User: The target is a nucleotidyltransferase domain-containing protein from a candidate division NC10 bacterium.

Target sequence: MIPVPSISPEIFRSFGIRLAYLFGSRAAGRPAEQSDADVAILLCEPHSLDDLCRAVADLESVVGRTLGCAAHVIPLNGASALLRFEAIRHGRVLFAADGAERIQFEVRTLREYEEFRRRQDLYYRAMLTRLVGVAP

Starting minibinder: MSLEEEFLEFQELLVKLVLVQGSDPFYDAYLVRKLKKKVKRMKELRKPYKAFFKLQKEVMKEFGIPPSELFEELEKEIFKGD

Folding the sequences together gives this model.
């Protein structure tokens, strides 16, 4: 089990963050090339893409300094169900402003991921058919 | 981690990129970064990785998702010099 990094909750609050997860290789227990921190965040209603990008960049700088490694921050606002699912299934909670909000977000994500899973399954079946069907 | 497990993870990452490309630029960047690291890390899997890219392009066309510029640029960058 990989330890969850210690990042002050006040840092997340100052950025208007509702939820933050550590995910990727550091969270998934596959640390063979563990050098960067991947952090998924849910912001309070960002006003524009520019605001979102600035918040991402500023947080990457702060988290990177705090952890002593490169940090990559990825917003969950408007994110695909696949990214959201990856954060909650394989990730570890770094911060939640409201525990009930976190549970609601995770339940909603699981519901929406079920629809994506069907598309993913269809793609995998097309891939398998191509592998078998290519041989005469 | 075994070579088989490394290849399976690469497959999962690339299929994820295929299915979400163009819809989430931050996640696209994350997937691209992870894919590049895997190719760099495991040189003995370079040929299978390249074959899998080629397969994905064929499957994508049949599935109705033509390769994006992102996908094409990643393939070109990863296998530059091959």
């Amino acid at each position: 089990m990989i330890p969850v990094p210690s990042i002050s909750p006040e840092i997340f609050r100052s950025f208007g963050i509702r939820l933050a997860y550590l995910f990727g290789s550091r969270a998934a227990g596959r640390p063979a090339e563990q050098s960067d921190a991947d952090v998924a965040i849910l912001l309070c209603e960002p006003h524009s893409l520019d605001d979102l990008c600035r918040a991402v960049a500023d947080l990457e700088s702060v988290v990177g300094r705090t952890l002593g490694c490169a940090a990559h921050v990825i917003p969950l606002n408007g994110a695909s169900a696949l990214l959201r699912f990856e954060a909650i299934r394989h990730g570890r909670v770094l911060f939640a402003a409201d525990g009930a909000e976190r549970i609601q977000f995770e339940v909603r994500t699981l519901r929406e991921y079920e629809e994506f899973r069907r598309r993913q399954d269809l793609y995998y079946r097309a891939m398998l058919t191509r592998l078998v069907g290519v041989a005469p | 981690m075994s070579l088989e497990e490394e290849f399976l993870e690469f497959q999962e990452l690339l299929v994820k990129l295929v299915l979400v490309q163009g819809s989430d630029p931050f996640y696209d960047a994350y997937l691209v970064r992870k894919l590049k690291k895997k190719v760099k890390r495991m040189k003995e899997l370079r040929k299978p990785y390249k074959a899998f890219f080629k397969l994905q392009k064929e499957v994508m066309k049949e599935f109705g998702i033509p390769p994006s510029e992102l996908f094409e640029e990643l393939e070109k960058e990863i296998f530059k010099g091959d």

Reply: Every structure here is computed rather than measured, as is every verdict on whether binding rises, falls or holds.

User: What does L55→V do to the binder?

Reply: It is predicted to weaken binding. L55, in helix 3, rests against the target's R130 and L131. Valine keeps both and adds M127, so these contacts don't explain the loss. The starting design remains the incumbent.

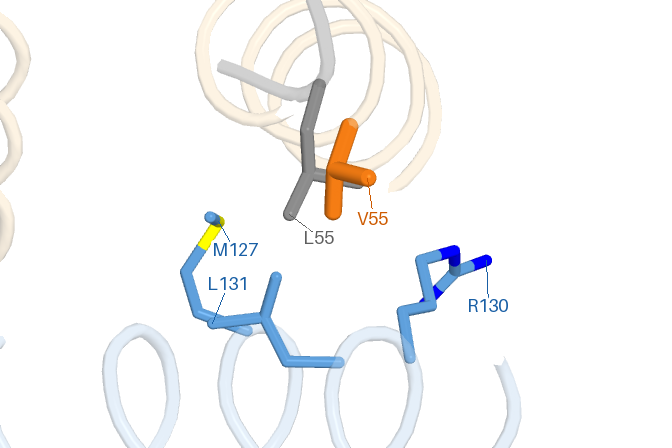
L55→V beside target M127, R130 and L131, with the old side chain gray, the new one orange and target residues blue. In every panel, a dashed line is a polar contact in that particular model; the description keeps to bonds found in a majority of the models.

User: What about V15→F + E58→W?

Reply: The pair is expected to hurt. In helix 1, phenylalanine meets the same target residues as valine, Y123 and Y124. In helix 3, tryptophan still touches the target's R130 but cannot form glutamate's salt bridge with it. Either the bulk or the lost charge could be responsible.

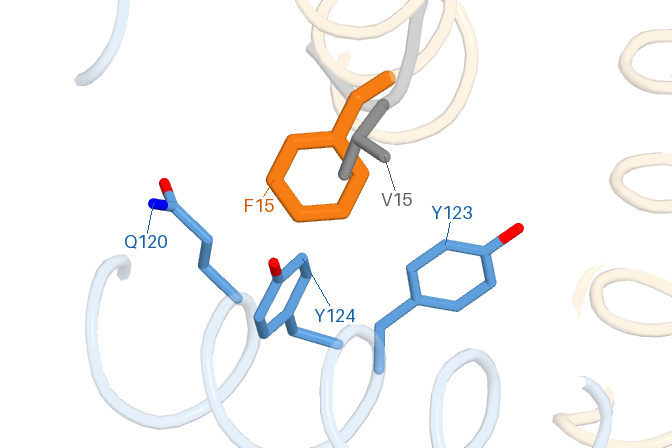
V15→F with target Q120, Y123 and Y124.

User: And E9→Q + F26→Y?

Reply: Predicted binding is about the same. Helix 1 gives up E9's salt bridge to the target's R30, while tyrosine in helix 2 keeps target P75 but loses V56. Neither lost contact appears essential, and the incumbent stays.

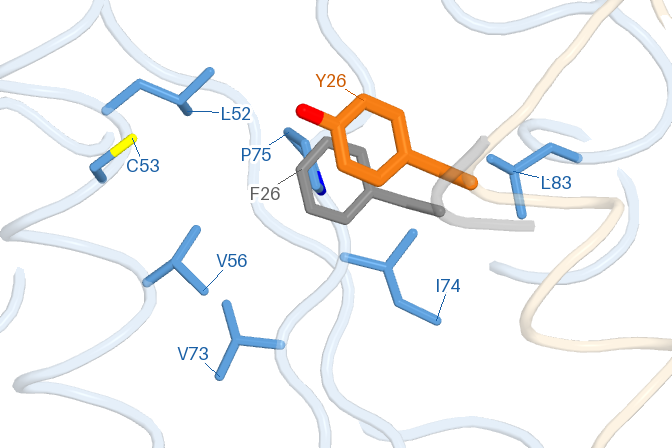
F26→Y with target residues including V56, I74 and P75.

User: How does V20→M fare?

Reply: It is expected to make little difference. V20, in helix 1, lies against the target's L82 and F116. Methionine keeps L82 and trades F116 for S80, apparently an even exchange, so it is not adopted.

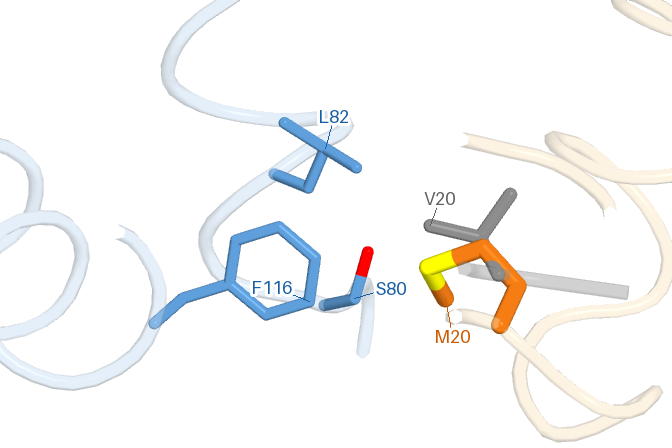
V20→M with target S80, L82 and F116.

User: What happens with Y27→R + R41→K?

Reply: This variant is predicted to bind far worse, with no reliable placement on the target. Both positions are in helix 2. Y27 covers the target's L82 and L83 and hydrogen-bonds to E86, whereas R41 has no consistent partner. Putting a charge against those leucines is the likelier cause, though it isn't tested separately.

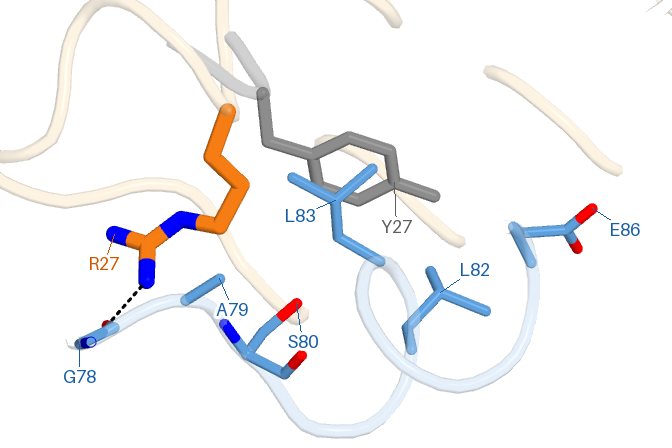
Y27→R with target residues including L82, L83 and E86.

User: And V15→Y + Y30→K + F52→A?

Reply: These are expected to hurt badly, and the binder's position again becomes uncertain. Each helix is altered. V15 originally meets target Y123 and Y124, Y30 lies across target F23, D38 and I74, and F52 touches target M127. Removing those rings plausibly costs hydrophobic contact, but the blame can't be divided.

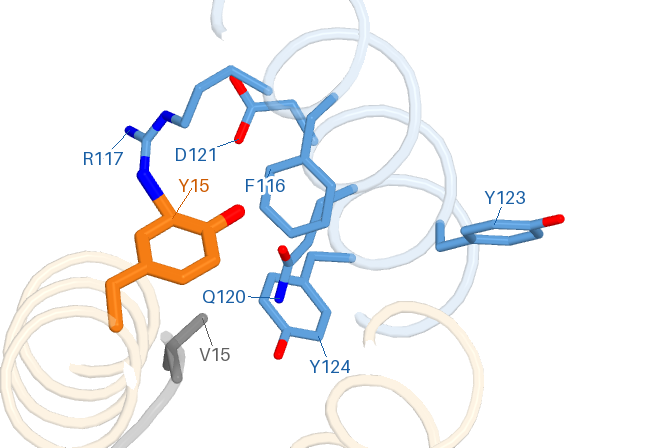
V15→Y with target residues including Q120, Y123 and Y124.

User: What of F26→M + E58→W + E62→W?

Reply: Binding is predicted to weaken sharply. Methionine keeps target P75 and loses V56, much as tyrosine did without apparent harm. In helix 3, the tryptophans erase both glutamates' salt bridges to the target's R130, and W62 hardly reaches it. That suggests R130 favors acidic partners, although methionine may contribute too.

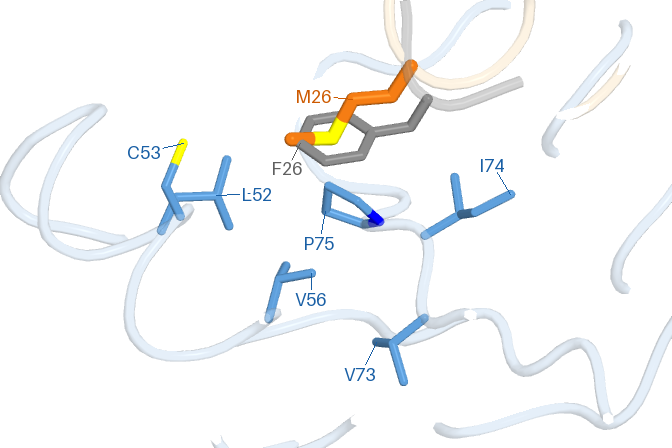
F26→M with target residues including V56, I74 and P75.

User: How about F52→I + Q56→R?

Reply: The variant is predicted to bind much worse. In helix 3, isoleucine loses F52's contact with the target's M127. Arginine reaches M127 instead, but abandons the target's Y123, which Q56 both touches and hydrogen-bonds. Either loss could matter.

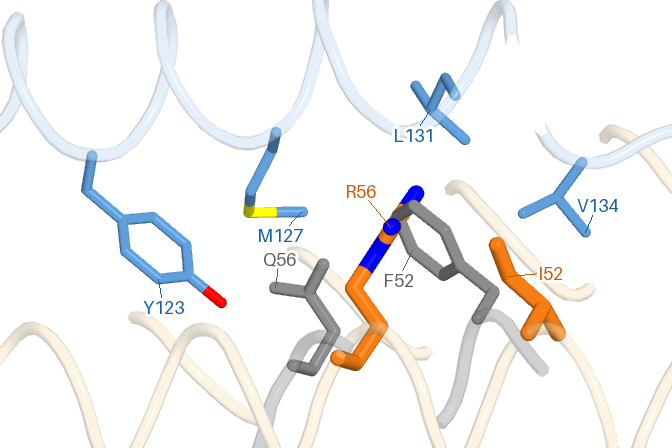
Q56→R + F52→I with target Y123, M127, L131 and V134.

User: And L19→M + K37→R + F63→Y?

Reply: Together they are expected to hurt. In helix 1, methionine keeps L19's target partners, F116, Q120 and Y123, and adds Y124. Arginine preserves helix 2's salt bridge to target D36. In helix 3, tyrosine trades target R119 for A126. The binder also shifts, pulling its V15 off Y123, so these conservative substitutions may disturb the overall fit.

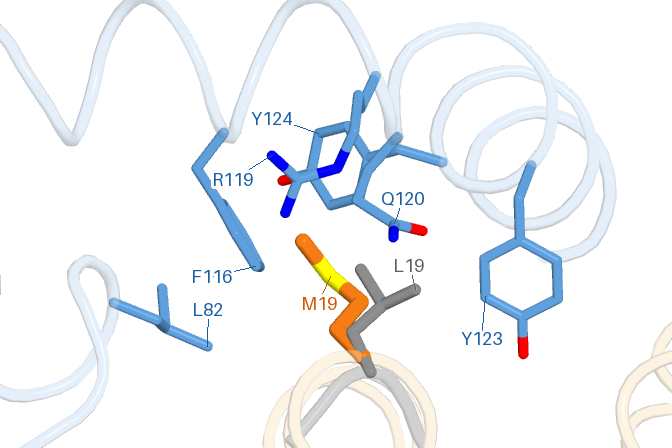
L19→M with target residues including F116, Q120, Y123 and Y124.

User: What does L70→E + E72→K do?

Reply: It is predicted to strengthen binding, and becomes the incumbent. Both positions lie in helix 4 and have no lasting target contact before or after, so any effect is probably indirect.

Elsewhere, binder D24 and Y30 gain hydrogen bonds to target S80 and D38, while binder R33 loses its salt bridge to D38. The hydrogen bond from binder Y27 to target E86 goes too. It also vanishes in several poorer variants, so it says little about the outcome.

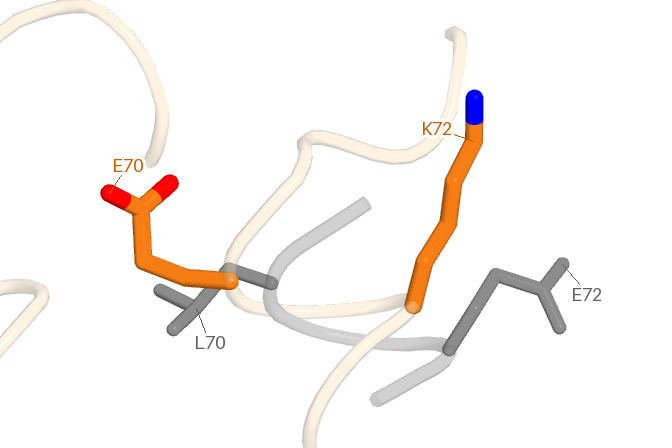
L70→E + E72→K, with no target residue near enough to draw.

User: What about V18→I + G22→H?

Reply: No real change in binding is predicted. Isoleucine, in helix 1, touches the target's Y123 just as valine does, and loop position 22 stays clear of the target. The incumbent holds.

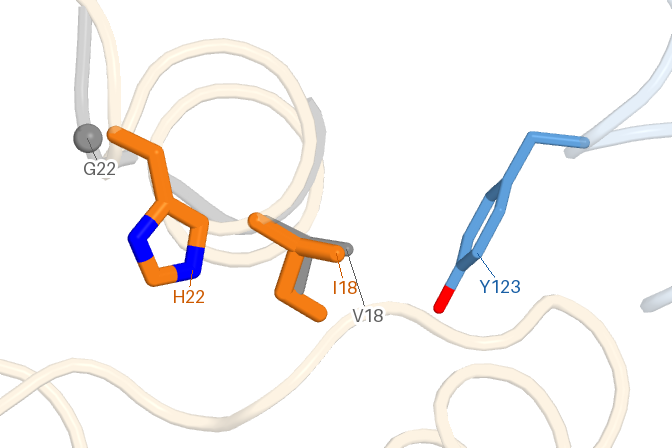
V18→I + G22→H with target Y123.

User: And V20→Y + Q56→A + M60→Y?

Reply: A large drop in binding is predicted. V20 only grazes the target in the incumbent, and tyrosine there reaches target L82, F116 and Y124. However, alanine removes Q56's hydrogen bond to target Y123, and position 60 in helix 3 loses its faint contact with that ring. The binder moves, and its V15 and V18 leave Y123 as well. The new contacts seem a poor exchange for that grip.

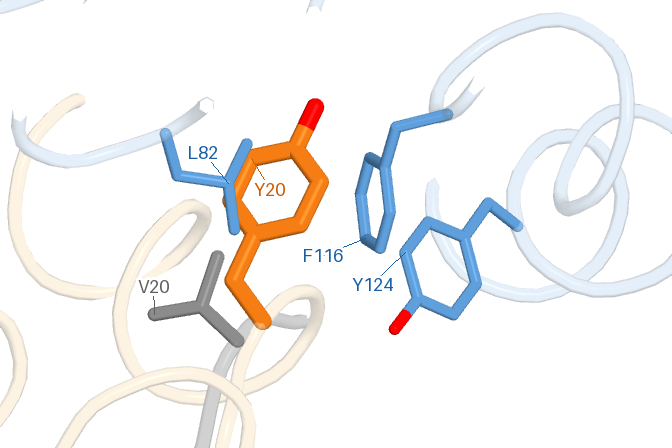
V20→Y with target L82, F116 and Y124, the old binder overlaid on the new pose.

User: How does F63→M fare?

Reply: It is expected to help, and joins the incumbent. Methionine meets the same target residues as phenylalanine does in the previous incumbent, L122, Y123 and A126, while binder V15 gains target M127. A flexible hydrophobic chain may settle against this target helix more easily than a rigid ring.

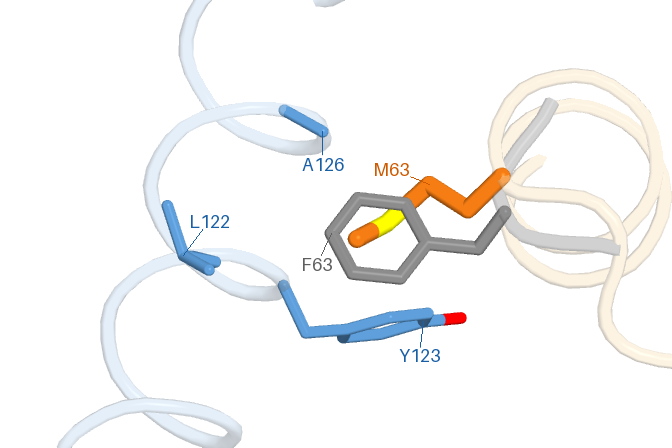
F63→M with target L122, Y123 and A126.

User: What about V15→I?

Reply: Predicted binding holds steady. Isoleucine keeps valine's contacts with target Y123, Y124 and M127. The extra carbon seems to fit without adding anything, so valine stays.

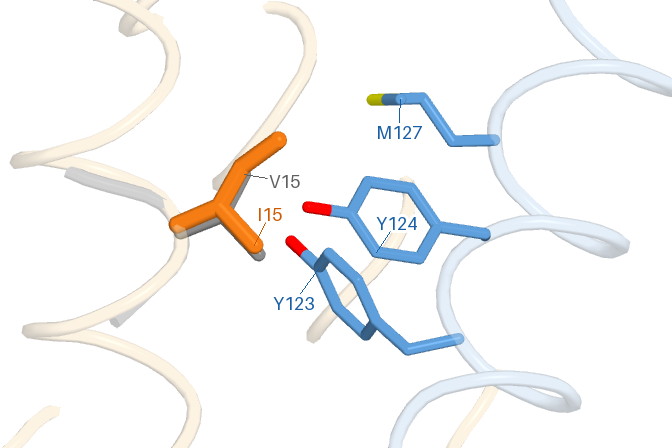
V15→I with target Y123, Y124 and M127.

User: And V15→I + K61→E?

Reply: This too is expected to leave binding about level. Isoleucine behaves as before, and position 61 in helix 3 doesn't engage the target with either charge. Binder L19 loses a backbone hydrogen bond to target R119 at no evident cost. Neither substitution is kept.

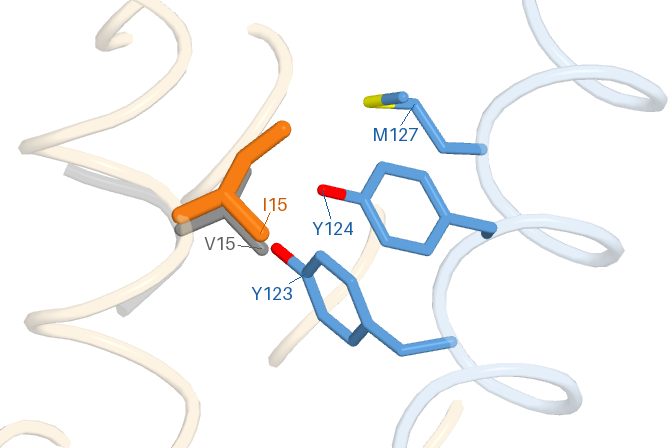
V15→I beside target Y123, Y124 and M127.

User: What happens with D28→A + V32→A + K40→R?

Reply: The variant is predicted to bind better and becomes the incumbent. None of these helix 2 positions engages the target before or after, and binder V15 even loses target M127, so contacts don't explain the gain. Alanine favors helices and might steady this one, but no substitution can be credited alone.

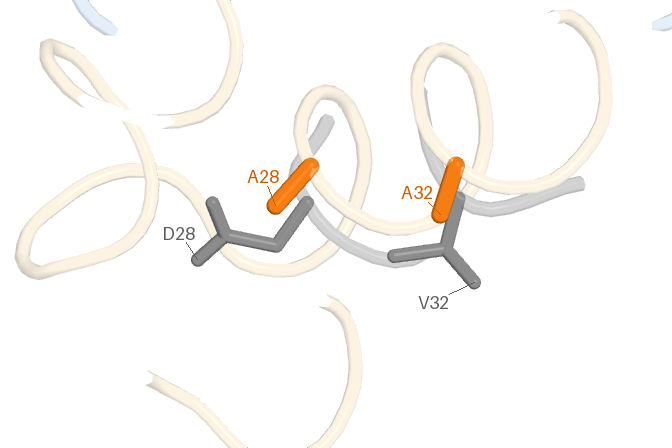
D28→A + V32→A, with no target residue within drawing range.

User: And Y27→W?

Reply: It is predicted to weaken binding severely. Tryptophan keeps the target's L82 and L83 and adds I74 and E86, yet binder V20 loses target S80 and L82, and binder F26 loses target L49. The larger ring probably pushes its neighbors out of place, so touching more residues need not mean fitting better.

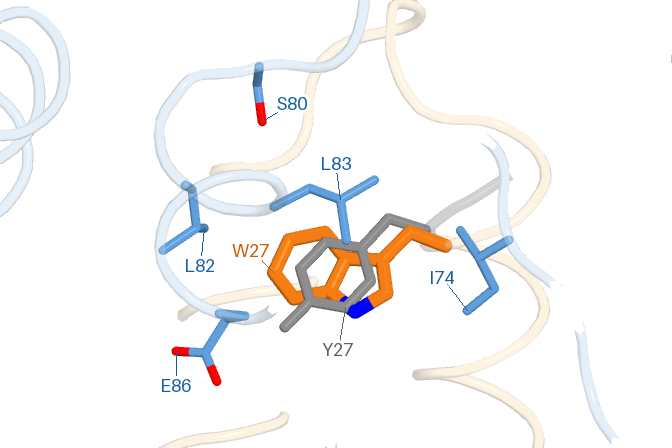
Y27→W with target I74, S80, L82, L83 and E86.

User: How about V15→F + L19→R + M63→V?

Reply: These are expected to hurt greatly. Phenylalanine trades target Y124 for M127. Arginine brings a charge beside target F116 and Y123, losing L19's contact with Q120 and its backbone hydrogen bond to R119. Valine, shorter than methionine, loses target L122 and only brushes Y123 and A126. All three border Y123, and any could spoil the fit.

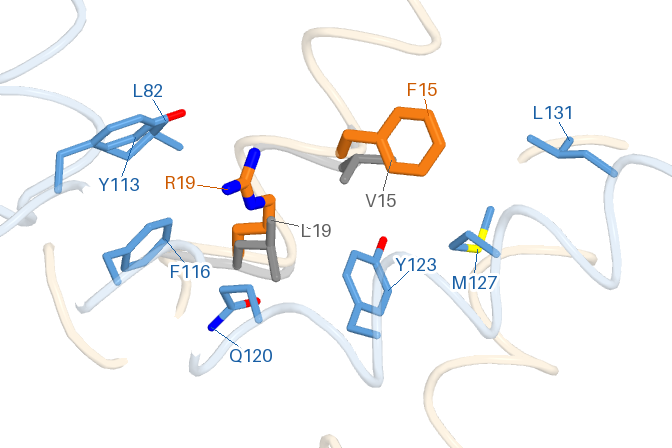
L19→R + V15→F with target residues including F116, Q120, Y123 and M127.

User: What does Y27→V + Y30→N do?

Reply: Predicted binding is far worse, with no dependable bound arrangement. In the incumbent, Y27 covers target L82 and L83, while Y30 spans target F23, D38, H72 and I74 and hydrogen-bonds to D38. The smaller replacements probably cannot fill that space.

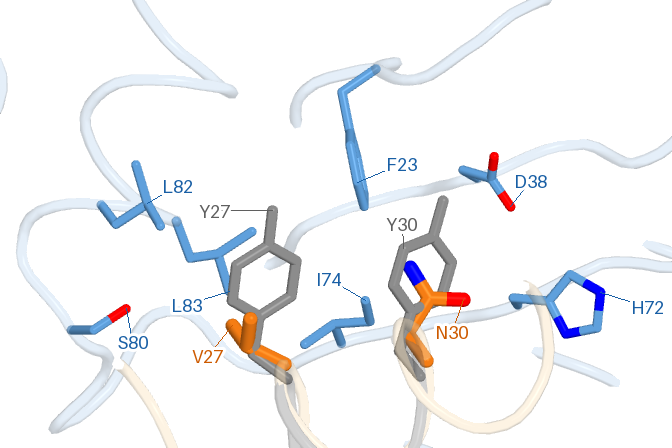
Y30→N + Y27→V overlaid on the earlier design's pose, with target residues including F23, D38, I74, L82 and L83.

User: Which design is best overall?

Reply: The incumbent carrying D28→A + V32→A + K40→R + F63→M + L70→E + E72→K. It is predicted to bind far better than the start, with a confidently modelled interface.

Final sequence: MSLEEEFLEFQELLVKLVLVQGSDPFYAAYLARKLKKKVRRMKELRKPYKAFFKLQKEVMKEMGIPPSEEFKELEKEIFKGD

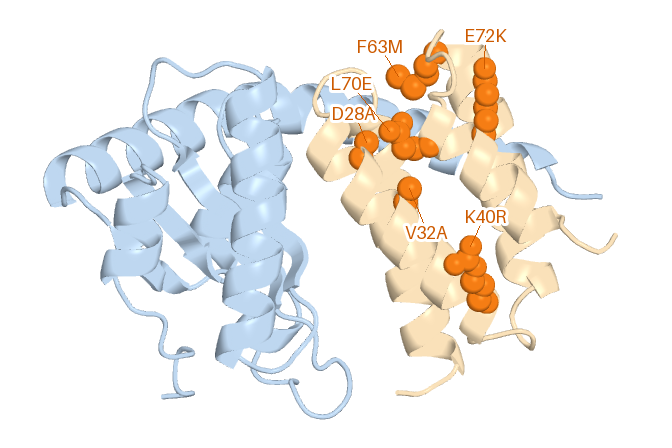
The final complex, with the target pale blue, the binder pale orange and side chains that differ from the start as orange spheres.

User: What does this target want from a binder?

Reply: The predictions favor a close hydrophobic fit around the target's Y123. On the binder, that means valine or isoleucine at 15 and 18, leucine at 19 and methionine at 63, with Q56 supplying a hydrogen bond. Nearby, they favor leucine over valine at 55, and keeping F52 against target M127 and glutamates at 58 and 62 beside target R130.

Across the interface, they favor binder Y27 over target L82 and L83, and binder Y30 between target F23, D38, H72 and I74. Every variant replacing either tyrosine is predicted to bind far worse.

Avoid tryptophan at 27. Rings at 15, positive charges at 19, 27, 30 or 56, and tryptophans facing R130 also look unfavorable, though they appear only in combinations. Positions away from the target deserve attention too, since five of the six retained substitutions make no lasting contact with it.